User: How does a nanobody get a grip on helices whose surface is largely alanine and leucine? The target is a bacterial DUF3253 domain-containing protein.

Target sequence: MHPSDPQIEAALLALIAQRGHRASACPSEVARALSPDDWPVLMPRVRQVAGQLAQSGMLDISQGGQSVSPSTLPHGPWKGPIRVRLPRAT

Starting nanobody: QVQLQESGGGLVQAGGSLRLSCAASGSISSNSFKGWYRQAPGKQRELLASITSDGLTNYADSVKDRFTISRDNAKNTVYLQINSLKPEDTAVYYCNSSSFNTGGNFNSYWGQGTQVTVSS

Structure prediction before any mutation:
């Protein structure tokens, strides 16, 4: 059974909401929650959805401790580990 | 357990406004994410706006400046004010309430949707 993109979106957004604005989370927590027996297979899609959310301003991504600007994000899957967090309030 | 019910949709002329409501029946986690989505025929469901339990709001760039999300915790209700409506805003609008707990369990609830139709 494969989670849908809206389910991955909702889980990512719920995860960062639970962590609060001062913390980040590993997106593998989403994959483990949605597909516990097969979660590594889900990781490329989880990262892709996280990138799409970042480009629309719905979450922030960091890699290697460095924030990644949404304006420079390529479409498609990310390479290497990332973390997700709430964006700054306006 | 938790059921969400959207209301406030309808037929409106271009340039008009609607206020959508999403009422929850039952207990909602105080840390839950709440968001409004829409799905037009033949398109994927898209996230429009979100609000956290402490009031942090975020908007998709496509609706920024026209849509406003808010909440009334006493009524377990989330609102979406949608202004300056265009025919391309025609869609079914859905609300979502999702949460993670500290044990890593994910819960997600969707409403049945409310139709918004914008005539030119």
């Amino acid at each position: 059974m494969h989670p849908s993109d809206p389910q991955i979106e909702a889980a990512l957004l719920a995860l960062i909401a639970q962590r609060g604005h001062r913390a980040s989370a590993c997106p593998s927590e989403v994959a483990r929650a949605l597909s516990p027996d097969d979660w590594p297979v889900l990781m490329p899609r989880v990262r892709q959805v996280a990138g799409q959310l970042a480009q629309s301003g719905m979450l922030d991504i960091s890699q290697g401790g460095q924030s990644v600007s949404p304006s420079t994000l390529p479409h498609g899957p990310w390479k290497g580990p990332i973390r997700v967090r709430l964006p700054r309030a306006t | 357990q938790v059921q969400l019910q959207e209301s406030g949709g309808g037929l409106v002329q271009a340039g008009g406004s609607l206020r959508l409501s999403c009422a929850a029946s039952g207990s909602i986690s105080s840390n839950s994410f709440k968001g409004w989505y829409r799905q037009a025929p033949g398109k994927q469901r898209e996230l429009l706006a979100s609000i956290t339990s402490d009031g942090l709001t975020n908007y998709a760039d496509s609706v920024k400046d026209r849509f406003t999300i808010s909440r009334d915790n006493a009524k377990n209700t989330v609102y979406l004010q949608i202004n300056s409506l265009k025919p391309e805003d025609t869609a079914v609008y859905y609300c979502n309430s999702s949460s993670f707990n500290t044990g890593g369990n994910f819960n997600s609830y969707w409403g049945q949707g409310t139709q918004v139709t914008v005539s030119s």

Advisor: Such side chains cannot form hydrogen bonds, so a binder has to match their shape or find polar partners in the backbone and neighbouring residues. In the starting model, the binder's CDR3 residues F100 and F106 rest against the target's helices, F33 and L47 meet target L13, and CDR2 reaches target L86 and P87. Numbering is sequential along each chain, with no antibody scheme applied. Every structure and effect here is predicted by computer, with no lab measurement behind it. Each variant is compared with the baseline, the best design so far.

User: Is T102L something I'd regret ordering, binding-wise?

Advisor: Not really; predicted binding is about unchanged. This CDR3 threonine only grazes target Q18, and leucine does the same. The extra hydrocarbon apparently finds nothing to cover, and the baseline stays.

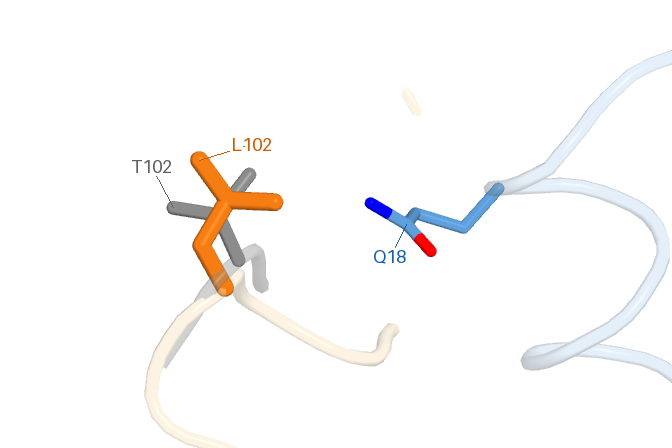
T102L beside target Q18, with the old side chain gray, the new one orange and target residues blue. In every panel, a dashed line is a polar contact in that particular model; the discussion ignores those that don't recur across predictions.

User: Is S98V/F100L likely to be harmful to binding?

Advisor: Yes, likely harmful. In CDR3, S98 lightly touches target A10 and A14, while F100 spreads across target A11, A14, L15, Q18, V30 and A33. The variant has no reliable modelled pose. Valine may crowd the helix, or leucine may fit the ring's space poorly; the pair cannot tell us which.

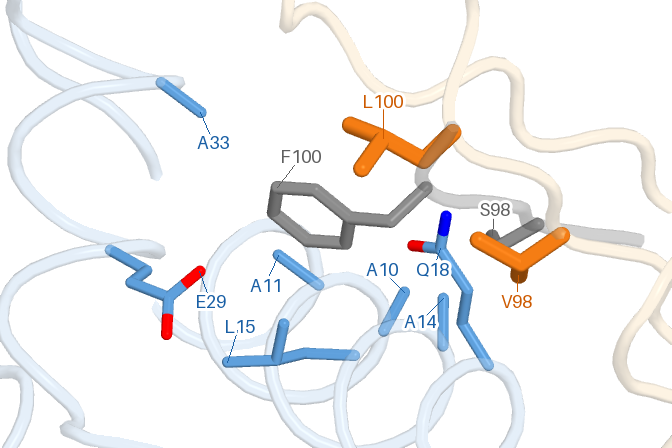
S98V/F100L with target A10, A11, A14, L15, Q18, E29 and A33.

User: Is F33W/S108N likely to strengthen binding?

Advisor: No, probably neutral. In CDR1, F33 lies against target L13 and A14, whereas tryptophan meets L13 and A17. CDR3 position 108 skims target A10 either way. Binder N58 gains a hydrogen bond to the target's M58 backbone, but these adjustments bring no net gain and are not kept.

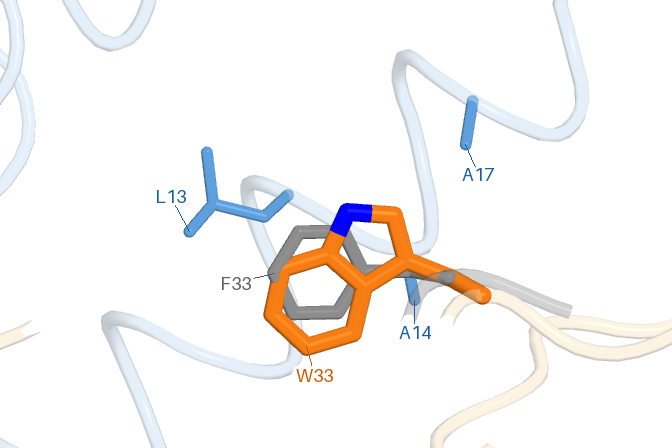
F33W with target L13, A14 and A17.

User: Does S98E improve binding, or is it a liability?

Advisor: It's a predicted liability. The serine's light contact with target A10 and A14 gives way to a complex that cannot be placed confidently. Glutamate is longer and charged, and alanines offer neither a countercharge nor side-chain hydrogen bonds, so size or charge could be responsible.

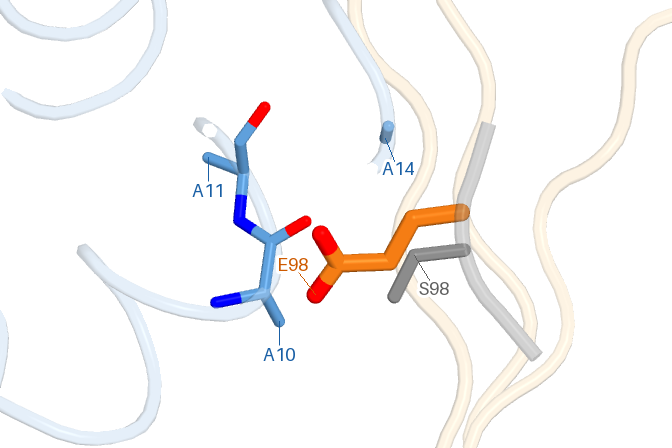
S98E with target A10, A11 and A14.

User: Would I regret ordering F106V?

Advisor: Not really; modelled binding stays about level. The phenylalanine covers target A10, A11, A14 and L34, and valine retains only A11. Losing so much contact at no evident cost suggests the ring is dispensable. The baseline still keeps F106.

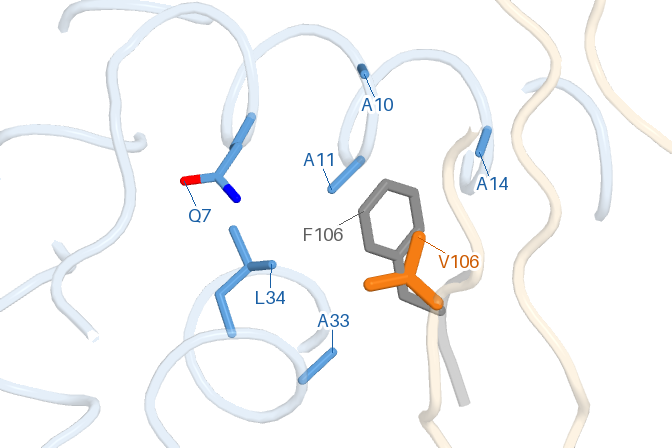
F106V with target Q7, A10, A11, A14, A33 and L34.

User: Is S98V/F100N likely to hurt?

Advisor: Yes, predicted binding is far worse, with no dependable pose. Valine again replaces the small serine beside target A10 and A14, and now a short polar amide replaces the ring beside target A11 and L15. Lost nonpolar coverage is a plausible cause, though both changes may contribute.

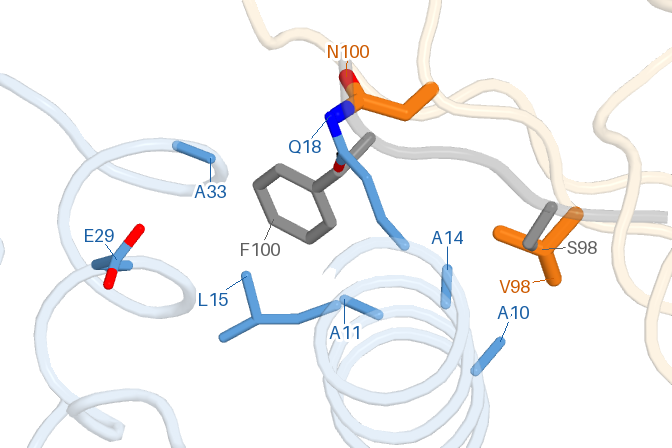
S98V/F100N with target A10, A11, A14, L15, Q18, E29 and A33.

User: Is F106R likely to strengthen binding?

Advisor: No, it probably weakens it, and the pose becomes uncertain. F106 faces target A10, A11, A14 and L34, all nonpolar. Since valine is tolerated, losing the ring is an unlikely explanation. More plausibly, arginine's long, charged side chain is unwelcome on this patch.

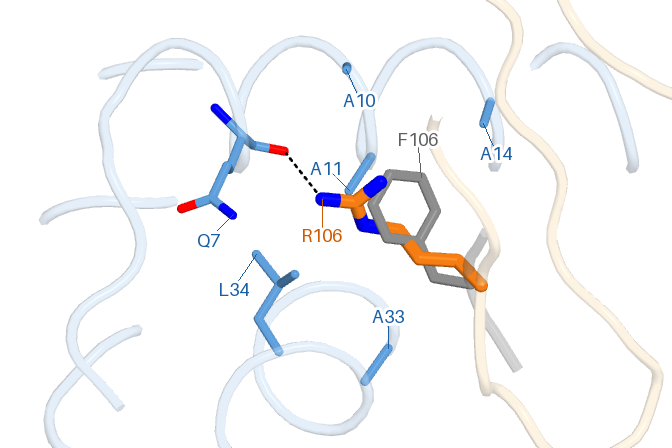
F106R with target Q7, A10, A11, A14, A33 and L34.

User: Is S98T an improvement or a liability?

Advisor: A liability, by the prediction, leaving no trustworthy pose. Threonine keeps the hydroxyl and adds only a methyl group beside target A10 and A14. I infer that space is tight or that branching disturbs the loop. Light contact need not mean spare room.

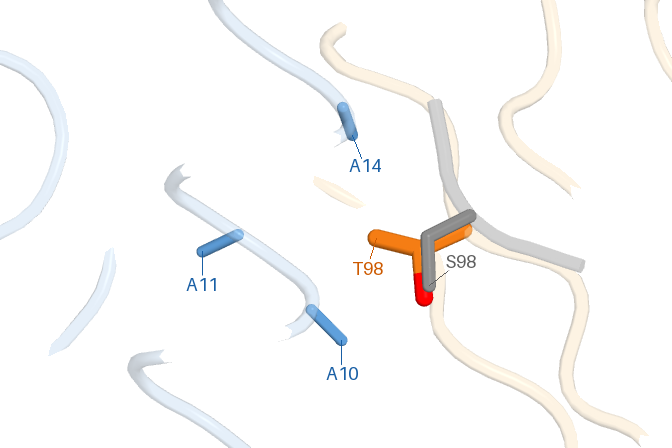
S98T with target A10, A11 and A14.

User: Is S108W something I'd regret ordering?

Advisor: Not really; expected binding hardly moves. Serine only brushes target A10, while tryptophan lies against P6, Q7 and A10. There is evidently room for a large ring, but the added contact brings no benefit, for reasons the contacts don't reveal. S108 stays.

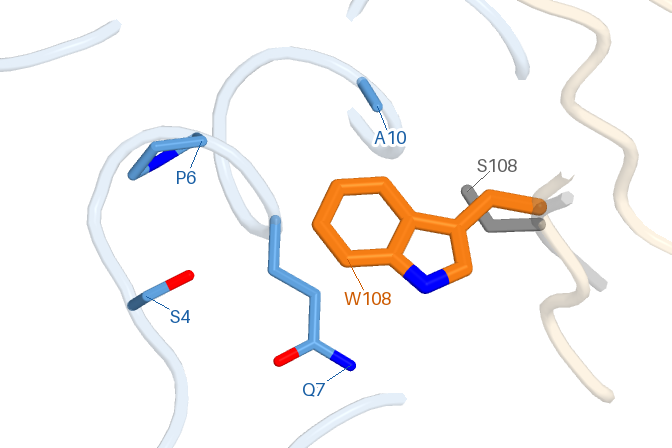
S108W with target S4, P6, Q7 and A10.

User: Is F33S/N96M likely to be harmful?

Advisor: No, likely neutral. Serine gives up the ring's contact with target L13 and A14 and just reaches A17. At the base of CDR3, methionine turns a slight touch on target A10 into firmer packing. A gain could be offsetting a loss, or neither may matter much. Neither is carried forward.

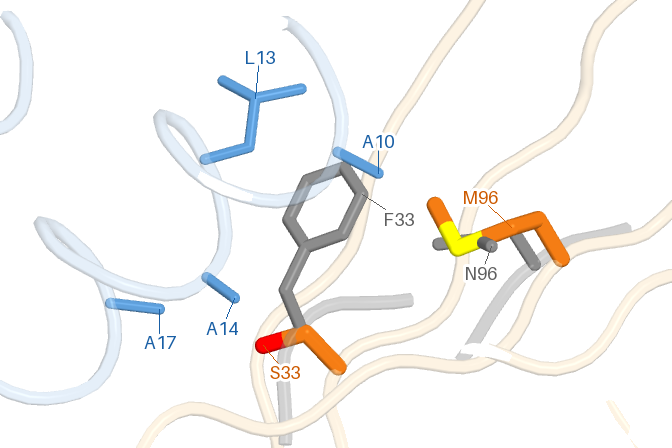
F33S/N96M with target A10, L13, A14 and A17.

User: Is F100N alone likely to strengthen binding?

Advisor: No, it probably weakens it, and no convincing pose remains. Asparagine is too small and polar to replace the ring over target A11, A14, L15, V30 and A33, which suggests that covering this patch matters. The drop is smaller than with S98V/F100N, hinting that valine adds its own penalty.

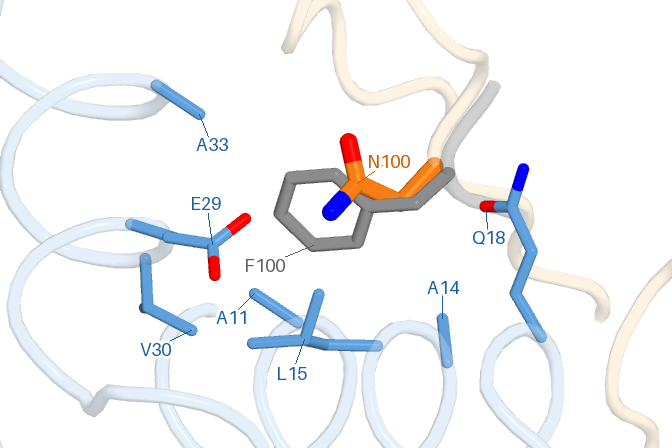
F100N with target A11, A14, L15, Q18, E29, V30 and A33.

User: Does S99N help, or is it a liability?

Advisor: Neither; it's predicted to be neutral. Both serine and asparagine make only glancing contact with target A14. This CDR3 position accepts a modest increase in size, unlike its neighbour S98, but the baseline is unchanged.

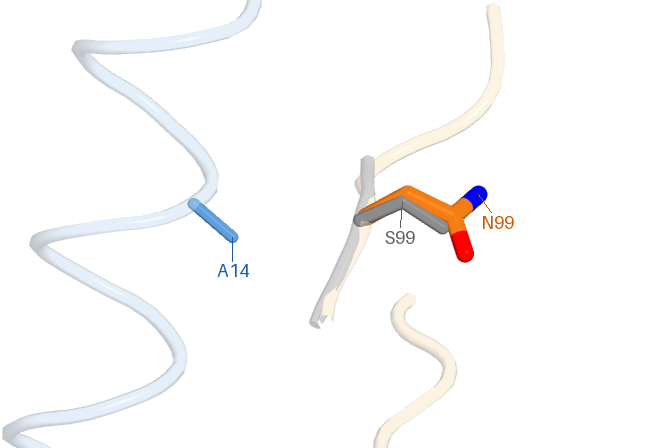
S99N beside target A14.

User: Would I regret ordering F100Y/F106L?

Advisor: No, it improves predicted binding and becomes the baseline. Tyrosine stays against target A11, A14 and L15 and adds a hydrogen bond to the A11 backbone, though it no longer packs against Q18, V30 or A33. Leucine at 106 keeps only target A11, and binder W110 now meets target P6. The hydrogen bond is an attractive explanation, but neither change is tested alone.

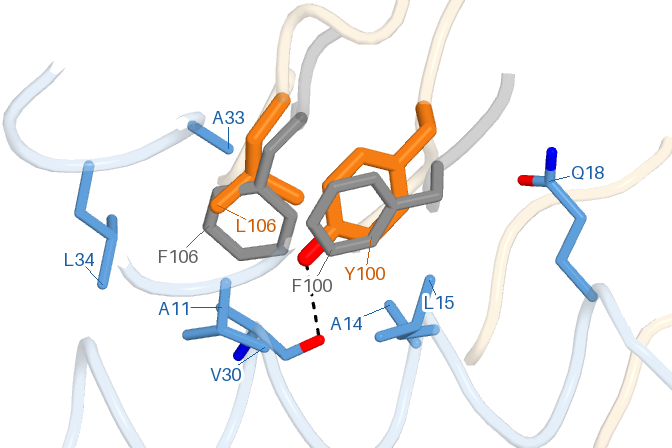
F100Y/F106L with target A11, A14, L15, Q18, V30, A33 and L34.

User: Is S98F likely to be harmful?

Advisor: Yes, it is predicted to be very harmful, with no credible pose. A bulky ring replaces the serine beside target A10 and A14. Charged, polar and nonpolar replacements have now each lowered predicted binding, and all are larger than serine, so crowding is the simplest inference.

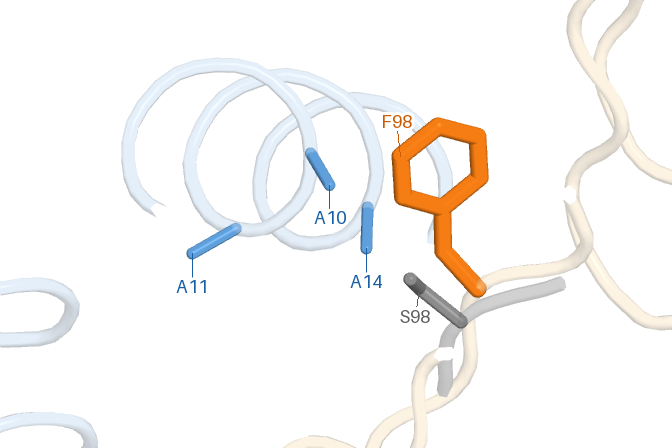
S98F with target A10, A11 and A14.

User: Is N58L/Y100H likely to strengthen binding?

Advisor: No, it probably weakens it greatly, and the pose is unresolved. In the baseline, CDR2's N58 lies against target M58 and P87, and leucine removes its capacity for side-chain hydrogen bonds. Histidine is shorter and more polar than tyrosine, so it may lose both the bond to target A11 and coverage of A14 and L15. The blame cannot be divided.

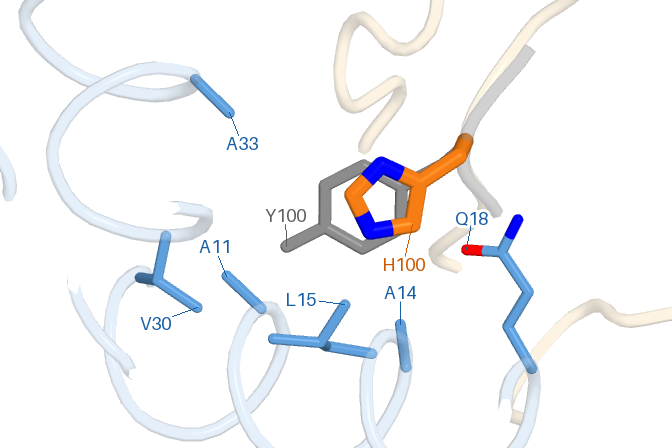
Y100H with target A11, A14, L15, Q18, V30 and A33.

User: Does S50Y/Y100M improve binding, or is it a liability?

Advisor: It improves predicted binding, and both changes enter the baseline. In CDR2, S50 scarcely reaches target M58, whereas tyrosine contacts L13, M58 and L86 and hydrogen bonds to the M58 backbone. Methionine at 100 gives up the bond to target A11 and settles against L15 and A33. Binder N58 gains a hydrogen bond to the target's G57 backbone, while binder F33 loses a contact it had with target A17.

Tyrosine suits a spot where nonpolar side chains adjoin accessible backbone, although its contribution is not isolated. Position 100 evidently need not be aromatic in this setting.

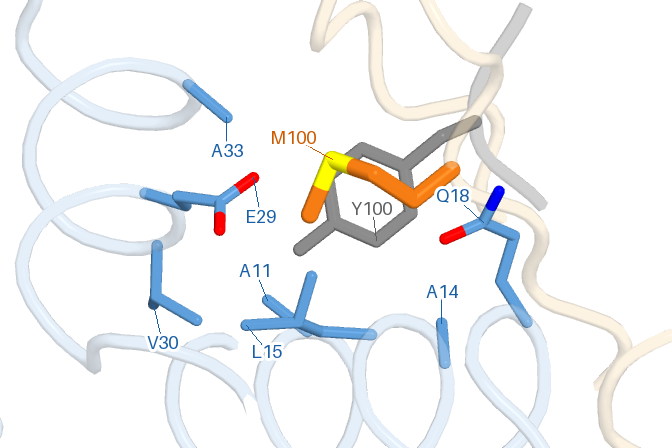
Y100M with target A11, A14, L15, Q18, E29, V30 and A33.

User: Is F33L something I'd regret ordering?

Advisor: No, computed binding improves, so it joins the baseline. Leucine keeps target L13 and trades A14 for A17. Binder M100 now reaches target A14, while binder T52 loses A17. The smaller nonpolar side chain may let its neighbours fit the helix better, though this gain is seen only with Y50 and M100 present.

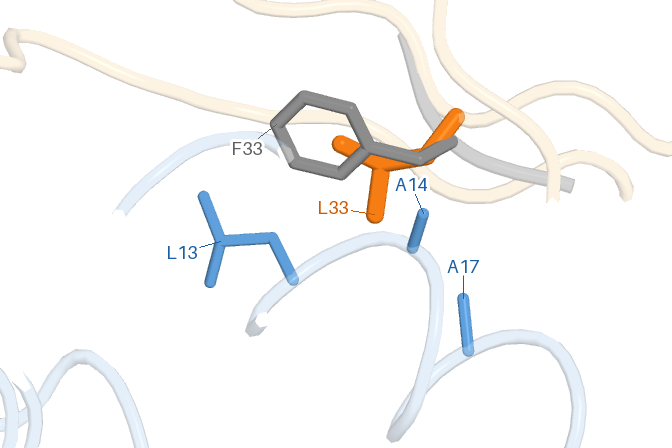
F33L with target L13, A14 and A17.

User: Which design comes out best overall?

Advisor: The one carrying F33L/S50Y/F100M/F106L, with a confidently modelled interface and far better predicted binding than the start.

Final nanobody: QVQLQESGGGLVQAGGSLRLSCAASGSISSNSLKGWYRQAPGKQRELLAYITSDGLTNYADSVKDRFTISRDNAKNTVYLQINSLKPEDTAVYYCNSSSMNTGGNLNSYWGQGTQVTVSS

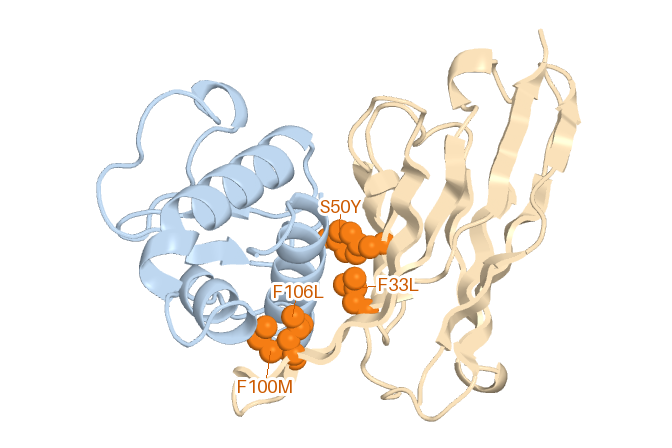
The final complex, with the target pale blue, the binder pale orange and side chains that differ from the start as orange spheres.

User: What does this target want from a binder?

Advisor: The predictions favor fitted nonpolar side chains against the helices: binder L33 on target L13 and A17, M100 on A14 and L15, and L106 on A11 and L34. Position 100 appears to need a sizeable, largely nonpolar residue. Phenylalanine, tyrosine and methionine each serve in some baseline, while 106 tolerates something as small as valine.

At the target's loops, they favor polar groups alongside packing. Binder Y50 covers target L13 and M58 and bonds to the M58 backbone, and binder N58 bonds to the G57 backbone. Binder D54 and L56 meet target H21, L47 meets L13 and M58, and R45 and W110 meet P6, though these binder positions are never varied.

The predictions argue against enlarging binder S98, putting asparagine at 100 or putting arginine at 106. Leucine and histidine at 100, and leucine at 58, are suspect but appear only in pairs. Added bulk at 99, 102 or 108 brings no predicted gain.